The target was the beta-barrel assembly machine subunit BamE from Nitrobacteraceae.

Target sequence: MTRARTVIRIAGAILGLTCAPHAFAQQAPPSLVDTLPRGHYVRSGLAFACVTEAAGKLSHEQFKVLEYSCLRMGPLHVGMGAAALKGELGQPSRQVDGPNGTKVWVYFFGKTNNDPYLAASIWQDKLVAIQVTGRLPEDKFGFNGIALGAAAEDVTKQLGKPMVVRPSSEPNTDLWSYQPWTFSVEISSGRVTSIRVADPKFN

Starting nanobody (the binder), numbered sequentially along the chain: EVQLVESGGGLVQAGESLRLSCAASGSGYYIFFMGWYRQPPGKQREGVAAITYNGRTTYAESVKGRFAISKANAKNTVYLQMNSLRPEDTAVYYCKVYALNNEYWGQGTQVTVSS

In silico complex, binder last:
Amino acid sequence: MTRARTVIRIAGAILGLTCAPHAFAQQAPPSLVDTLPRGHYVRSGLAFACVTEAAGKLSHEQFKVLEYSCLRMGPLHVGMGAAALKGELGQPSRQVDGPNGTKVWVYFFGKTNNDPYLAASIWQDKLVAIQVTGRLPEDKFGFNGIALGAAAEDVTKQLGKPMVVRPSSEPNTDLWSYQPWTFSVEISSGRVTSIRVADPKFN
Amino acid sequence: EVQLVESGGGLVQAGESLRLSCAASGSGYYIFFMGWYRQPPGKQREGVAAITYNGRTTYAESVKGRFAISKANAKNTVYLQMNSLRPEDTAVYYCKVYALNNEYWGQGTQVTVSS
């Protein structure tokens, strides 16, 4: 039985329901990104830095890709393999075709249109974007100290003023973009209703 | 522990160019970003441009298209190319780096643009 006719929104797109078969024929070796210590974005003026308390233990190659350790929501990070994602969240509630040749794994956290959901965008068996959306608070899939339902003021305290604000496709909703960094939030009625992080190379 | 050596300031006429440079001393640490701030006479310090370790750049709106930030990774050095200078660009320019879980600031270099 499908969830009542929820339109799944991925930043800049509206996805219809489809269920396509898939095959997981590939082994994914551990990537360099999977070895990274946990990172956290720090805003400094016009820029963000992805920093870690383990900076003194980073190899040069780890430092080059350290930003992936900051592009995380809960147990998920950009660059993780699809098998690891399934290990964390189980089978998706739905799989749909996404933009640019991606597959989107959708996880519903409840049975109503008000309950949050997570969309995991996958390209070539790697997680390239994570988006959590909902009008009810949810705190397992926060980003950089921000969760669904947070006040817009708390977003500015954590991330500073957005670089760009523009209308979202949702009514009465603004997209707060932090370009060239590949995370964004949607704000409706002064509250966070969506959080997205994405692979810099894919966005 | 991080020491910053700034150079390149001076007095120029409107429309001319200057290139600022800032070198971070020492070894054994990673620099997460480098950038430039300025303090115009009687005003608060404001961000001008920044570049991260992976090459991303950001600019204040007032300088986009006229200023360009770049870096030389082997020298831990950041540059600010300032073209089409205007009298309102007159300020003390400060280099900033983020390293060792801290921000480090240069001493500042004066840029004066006469009309």

All structures and binding effects described here were predicted by computation, and none was measured.

The first variant put phenylalanine in place of Tyr30, in the binder's CDR1, and aspartate in place of Asn101, in CDR3. Tyr30 had rested against target Leu58 and Phe63 and hydrogen-bonded to the backbone of Leu58 and His60, while Asn101 had only grazed target Thr52. Compared with the starting design, binding was predicted to be far better. Phe30 gave up the hydrogen bonds but lay against Leu58, His60 and Phe63, and Asp101 brushed target Thr52 and Ala55. A nonpolar ring may have suited this largely hydrophobic patch, though neither mutation was tested alone. This variant became the parent, the best design so far and the base for further mutations.

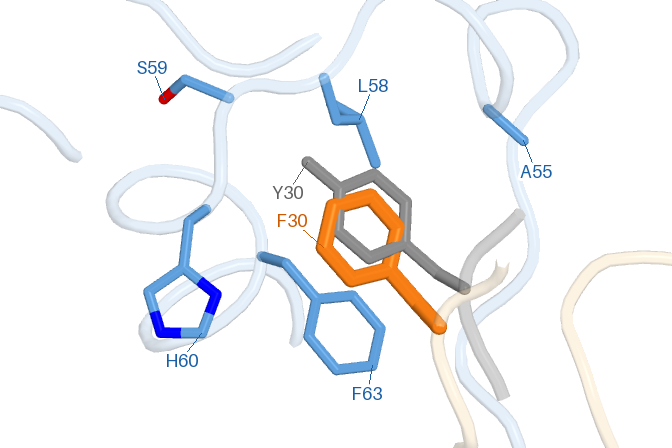
Phenylalanine (orange) in place of binder Tyr30 (gray), with target residues including Leu58, His60 and Phe63 in blue. Each close-up shows one of several predicted models, with close polar atoms joined by dashes; the text counts only contacts that most of the models share.

Next came aspartate in place of Tyr59, a CDR2 residue that had made only glancing contact with target Leu46. The model expected this to impair engagement severely. Asp59 was just as marginal, yet binder Phe30 lost target His60, and binder Phe32 and Tyr53 lost target Phe63. The tyrosine may have supported the binder's own structure, with effects some distance away. The parent was kept.

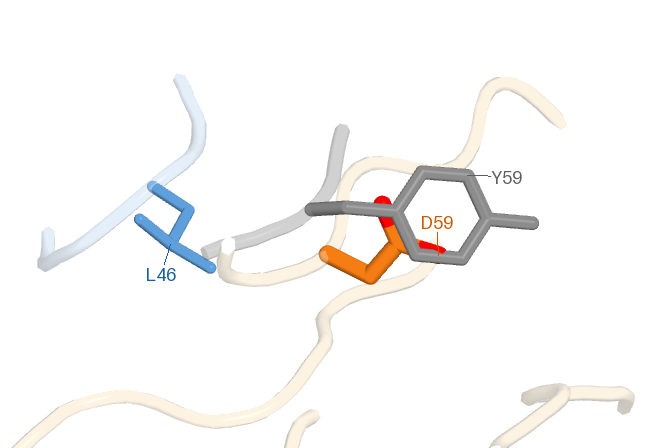
Aspartate in place of binder Tyr59, beside target Leu46.

Threonine was then tried in place of binder Asp101, which had lightly touched target Thr52 and Ala55. Relative to the parent, it made the predicted interaction far weaker. The complex could not be modelled with confidence, so no new contacts could be trusted and the cause remained uncertain. Aspartate stayed.

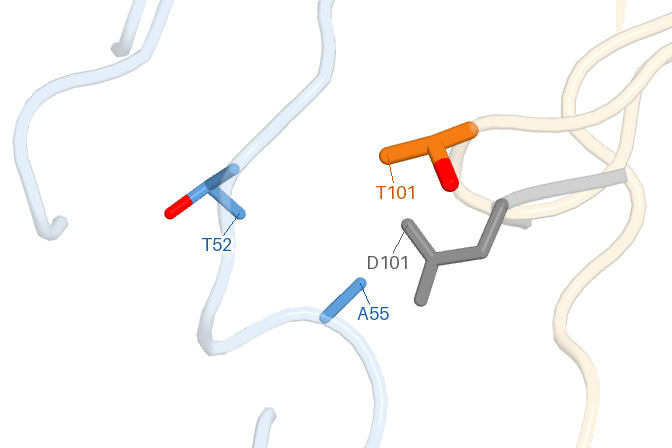
Threonine in place of binder Asp101, with target Thr52 and Ala55.

Another variant combined arginine in place of Phe30 with leucine in place of Phe32, both in CDR1. Phe30 had lain against target Leu58, His60 and Phe63, and Phe32 against Ala49, Cys50, Phe63 and Leu66. Its computed binding was judged far worse than the parent's. Arg30 hydrogen-bonded to the Leu58 backbone and kept Phe63 but lost His60, while Leu32 reached only Ala49 and Phe63. Thinner packing, or a charge beside a hydrophobic patch, could have been responsible. Neither mutation was retained.

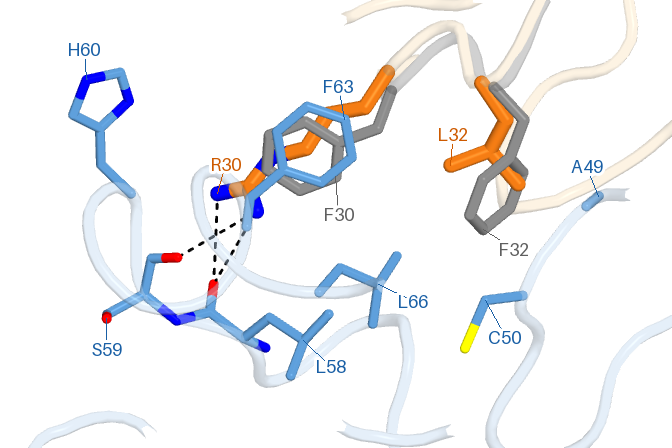
Arginine in place of binder Phe30 and leucine in place of Phe32, with target Ala49, Cys50, Leu58, His60, Phe63 and Leu66.

Tryptophan in place of Ile31, in CDR1, was paired with tyrosine in place of Arg56, in CDR2. Ile31 had skimmed target Phe63, whereas Arg56 had formed a salt bridge with target Glu67 and leaned on Pro180 and Trp181. With these mutations, engagement was expected to suffer badly. Trp31 found no stable contact, and Tyr56 kept Pro180 and Trp181 without the salt bridge, although binder Asn54 gained a hydrogen bond to Glu67. The lost charge pair was one possible cause, but either bulky ring might simply have fitted poorly. The parent stood.

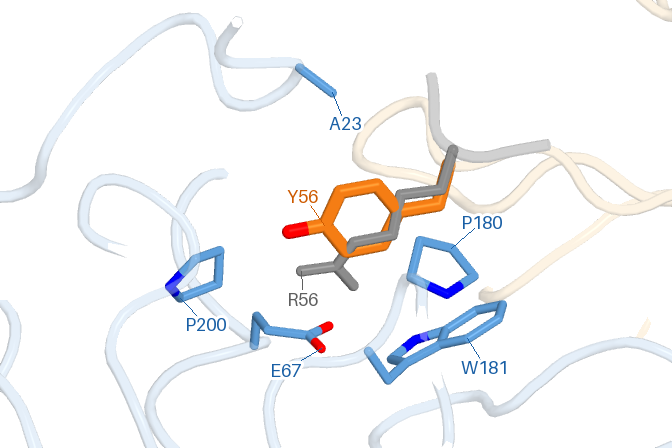
Tyrosine in place of binder Arg56, near target Glu67, Pro180 and Trp181.

Glutamine was introduced by itself in place of binder Phe32, whose ring had contacted target Ala49, Cys50, Phe63 and Leu66. This made the modelled interaction stronger than the parent's. Gln32 still lay against Ala49 and Cys50 and now hydrogen-bonded to the Cys50 backbone. In CDR2, binder Tyr53 gained a hydrogen bond to the backbone of target Glu67, Asn54 to Glu67, and Arg56 to the backbone of Pro180. Cys50 lies in a strand, and an amide can satisfy exposed backbone groups as phenylalanine and leucine cannot, which plausibly explained the gain. This variant became the parent.

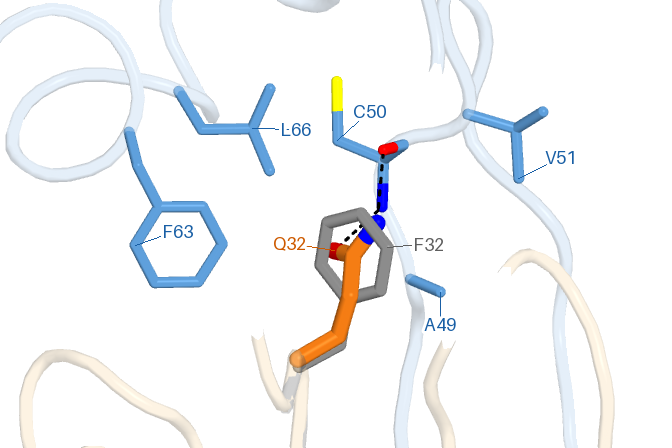
Glutamine in place of binder Phe32, with target Ala49, Cys50, Val51, Phe63 and Leu66.

The following variant carried glycine in place of Ile31 and tyrosine in place of Lys96, at the base of CDR3. Ile31 had been at the fringe of target Phe63, and Lys96 had hydrogen-bonded to target Ser44. Binding was predicted to be worse than the parent's. Gly31 remained at the fringe, and Tyr96 hardly reached Ser44. Losing that hydrogen bond was a reasonable explanation, though glycine could also have loosened CDR1. Both mutations were dropped.

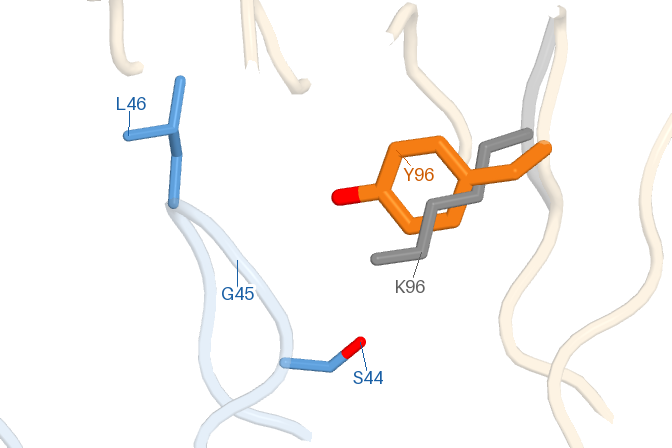
Tyrosine in place of binder Lys96, with target Ser44, Gly45 and Leu46.

Within CDR3, valine in place of Tyr98 was combined with tryptophan in place of Asp101. In this parent, Tyr98 had covered target Ser44 and Ala49, and Asp101 had rested on Val51. Engagement was computed to be greatly impaired. Val98 scarcely reached the tyrosine's partners, while Trp101 spread over target Val51, Thr52 and Ala55. Binder Tyr53 and Asn54 also lost hydrogen bonds to target Glu67. The broader contact at position 101 apparently failed to compensate, or was itself unfavorable, and the parent was unchanged.

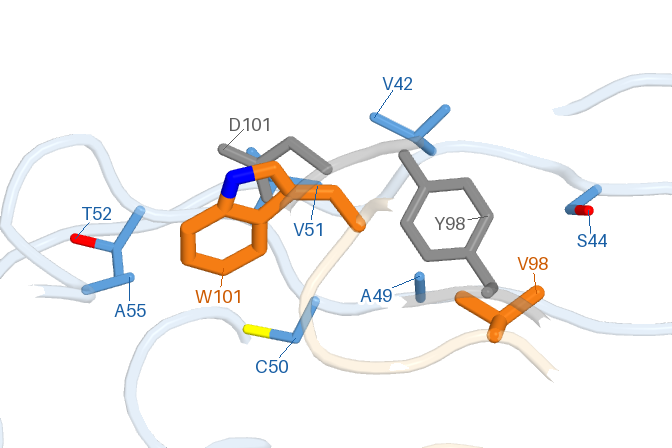
Valine in place of binder Tyr98 and tryptophan in place of Asp101, with target Ser44, Ala49, Val51, Thr52 and Ala55.

Isoleucine in place of Phe33, in CDR1, came together with proline in place of Tyr53, in CDR2. Phe33 had sat on target Ser44, Ala47 and Phe48. Tyr53 had lain against target Phe63 and Lys64 and hydrogen-bonded to the backbone of Leu66 and Glu67. The pair left the predicted interaction about as strong as the parent's. Ile33 fitted against Ala47, Phe48 and Ala49, Pro53 made no lasting contact, and binder Tyr37 gained a hydrogen bond to the backbone of target Gly45. Either Tyr53 contributed less than its contacts suggested or gains elsewhere offset its loss. The parent was retained.

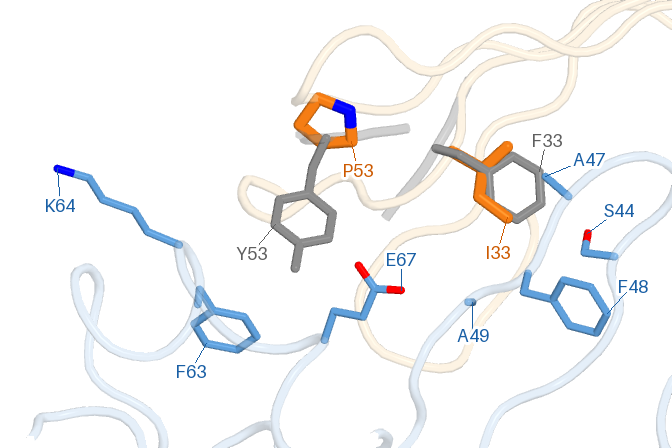
Isoleucine in place of binder Phe33 and proline in place of Tyr53, with target Ala47, Phe48, Ala49, Phe63, Lys64 and Glu67.

Alanine in place of binder Phe30 was then tested with aspartate in place of Tyr98. Phe30 had contacted target His60 and Phe63, and Tyr98 had contacted Ser44 and Ala49. In the model, this variant bound far worse than the parent. Ala30 kept only Phe63, Asp98 had little contact with Ser44 or Ala49, and hydrogen bonds from CDR2 to target Glu67 were lost again. The resemblance to the valine variant pointed toward position 98, without proving it. The pair was discarded.

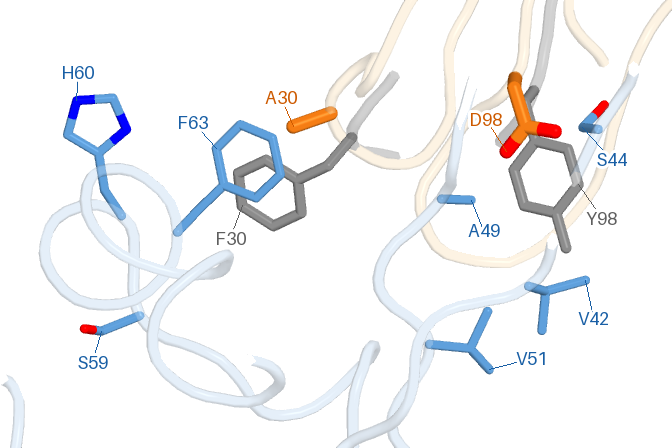
Alanine in place of binder Phe30 and aspartate in place of Tyr98, with target Ser44, Ala49, His60 and Phe63.

A single mutation placed methionine in place of the binder's Ala50, a CDR2 residue just within reach of target Leu46 and Ala47. It was expected to impair engagement. Met50 packed against Ala47, but binder Phe33 shifted from target Ser44 to Ala49, and binder Tyr53 and Asn54 lost hydrogen bonds to Glu67. The longer side chain probably crowded its neighbors, so alanine was kept.

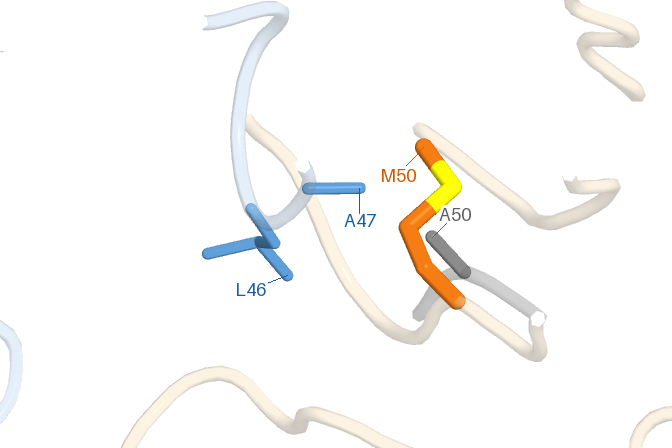
Methionine in place of binder Ala50, beside target Leu46 and Ala47.

Glycine in place of binder Tyr98 removed the side chain that had lain over target Ser44 and Ala49. Relative to the parent, the computed interaction became far weaker. Gly98 had no persistent contact, binder Thr58 lost its hydrogen bond to the backbone of target Leu46, and the bonding around Glu67 was rearranged. This mutation isolated position 98 and, with the valine and aspartate results, suggested that a large ring was needed to reach the target's strand. Tyr98 stayed.

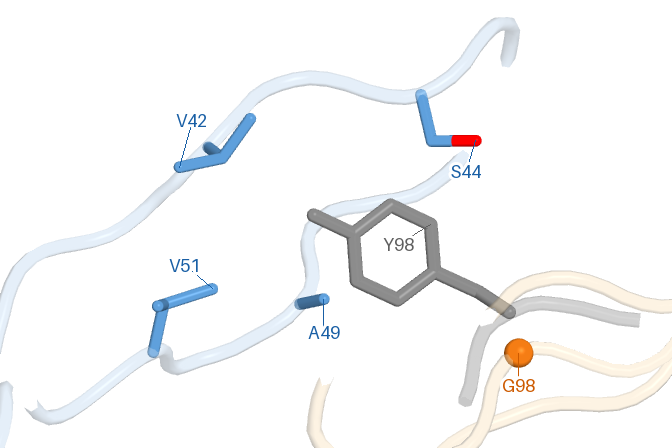
Glycine in place of binder Tyr98, with target Val42, Ser44, Ala49 and Val51.

Valine in place of binder Ile31 was joined by arginine in place of Tyr53. Ile31 had grazed target Phe63, and Tyr53 had engaged Phe63, Lys64 and the backbone of Leu66 and Glu67. Predicted binding was roughly equivalent to the parent's. Val31 had no regular partner, Arg53 only brushed Lys64, and binder Tyr37 again bonded to the backbone of target Gly45. As with proline, position 53 seemed tolerant despite the tyrosine's extensive contacts. The parent was not replaced.

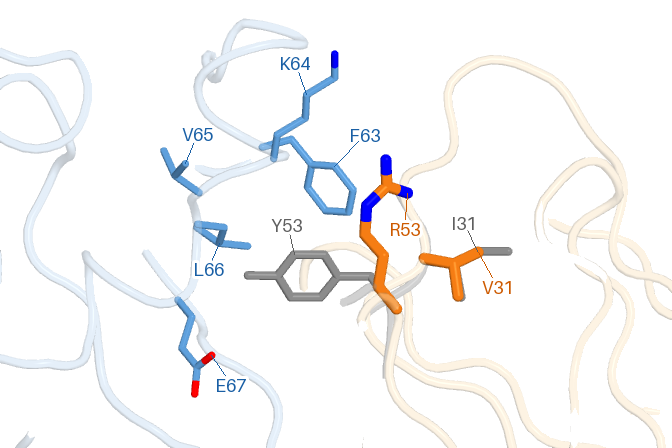
Valine in place of binder Ile31 and arginine in place of Tyr53, with target Phe63, Lys64, Leu66 and Glu67.

In CDR1, glycine in place of Phe30 was combined with isoleucine in place of Phe33. Phe30 had touched target His60 and Phe63, and Phe33 had touched Ser44, Ala47 and Phe48. Engagement was predicted to be enhanced. Ile33 settled on Ala47, Phe48 and Ala49, and Gly30 hardly met Phe63. Binder Tyr29, however, now packed against target Ser59 and hydrogen-bonded to the backbone of Leu58 and His60, much as Tyr30 originally had. Glycine may have freed the loop to present this neighbor, although the credit could not be divided between the mutations. Both were carried into the new parent.

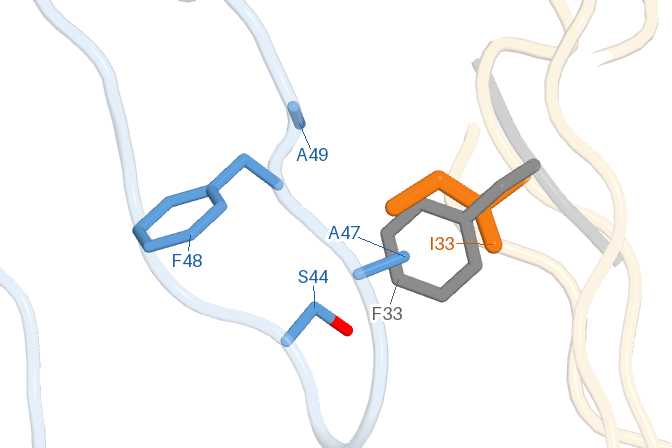
Isoleucine in place of binder Phe33, with target Ser44, Ala47, Phe48 and Ala49.

Valine in place of binder Ile31 was also tried with threonine in place of Arg56. Ile31 had skimmed target Phe63, while Arg56 had formed a salt bridge with Glu67, bonded to the Pro180 backbone and leaned on Pro180 and Trp181. The modelled interaction was neither clearly stronger nor weaker than the parent's. Val31 stayed peripheral, and Thr56 kept only the packing on Pro180 and Trp181, as binder Tyr53 gained a hydrogen bond to Glu67. The salt bridge thus appeared dispensable here, making its loss a less convincing explanation for the earlier Trp31 and Tyr56 result. The parent was kept.

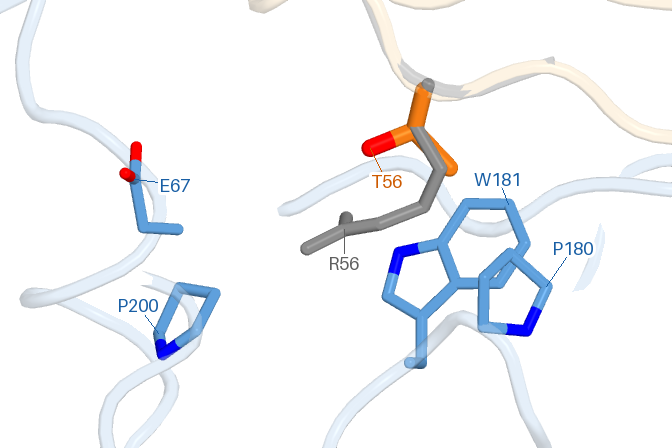
Threonine in place of binder Arg56, with target Glu67, Pro180 and Trp181.

The best design overall had glycine in place of Tyr30, glutamine in place of Phe32, isoleucine in place of Phe33 and aspartate in place of Asn101. Its interface was modelled with confidence, and its predicted binding was far better than that of the start.

Best design: EVQLVESGGGLVQAGESLRLSCAASGSGYGIQIMGWYRQPPGKQREGVAAITYNGRTTYAESVKGRFAISKANAKNTVYLQMNSLRPEDTAVYYCKVYALDNEYWGQGTQVTVSS

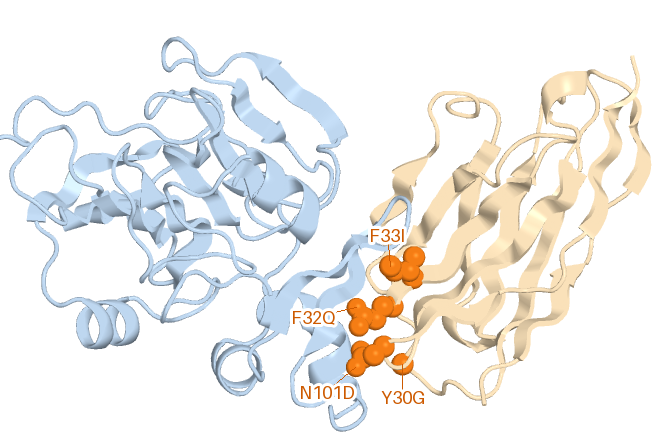
The whole final complex, with the target in pale blue, the binder in pale orange and side chains that differ from the start as orange spheres.

Taken together, the predictions favored a binder that covered the target's strand surface from Ser44 to Val51. Tyrosine at binder position 98 lay over Ser44 and Ala49, and glutamine at 32 bonded to the Cys50 backbone. A hydrophobic residue at 33 covered Ala47 and Phe48, Lys96 and Glu103 hydrogen-bonded to Ser44, and aspartate at 101 sat beside Val51. The target's patch around His60 and Phe63 appeared to suit an aromatic ring from CDR1, supplied in the end by Tyr29 next to Gly30. CDR2 met target Glu67, Pro180 and Trp181, but the side chains at binder positions 53 and 56 looked more replaceable than their contacts implied.

The predictions argued against shrinking binder Tyr98, and against methionine at 50, aspartate at 59 and, with less structural certainty, threonine at 101. Tyrosine at 96, tryptophan at 31 or 101, tyrosine at 56, arginine at 30 and leucine at 32 appeared only in disfavored pairs, so the case against each was less firm.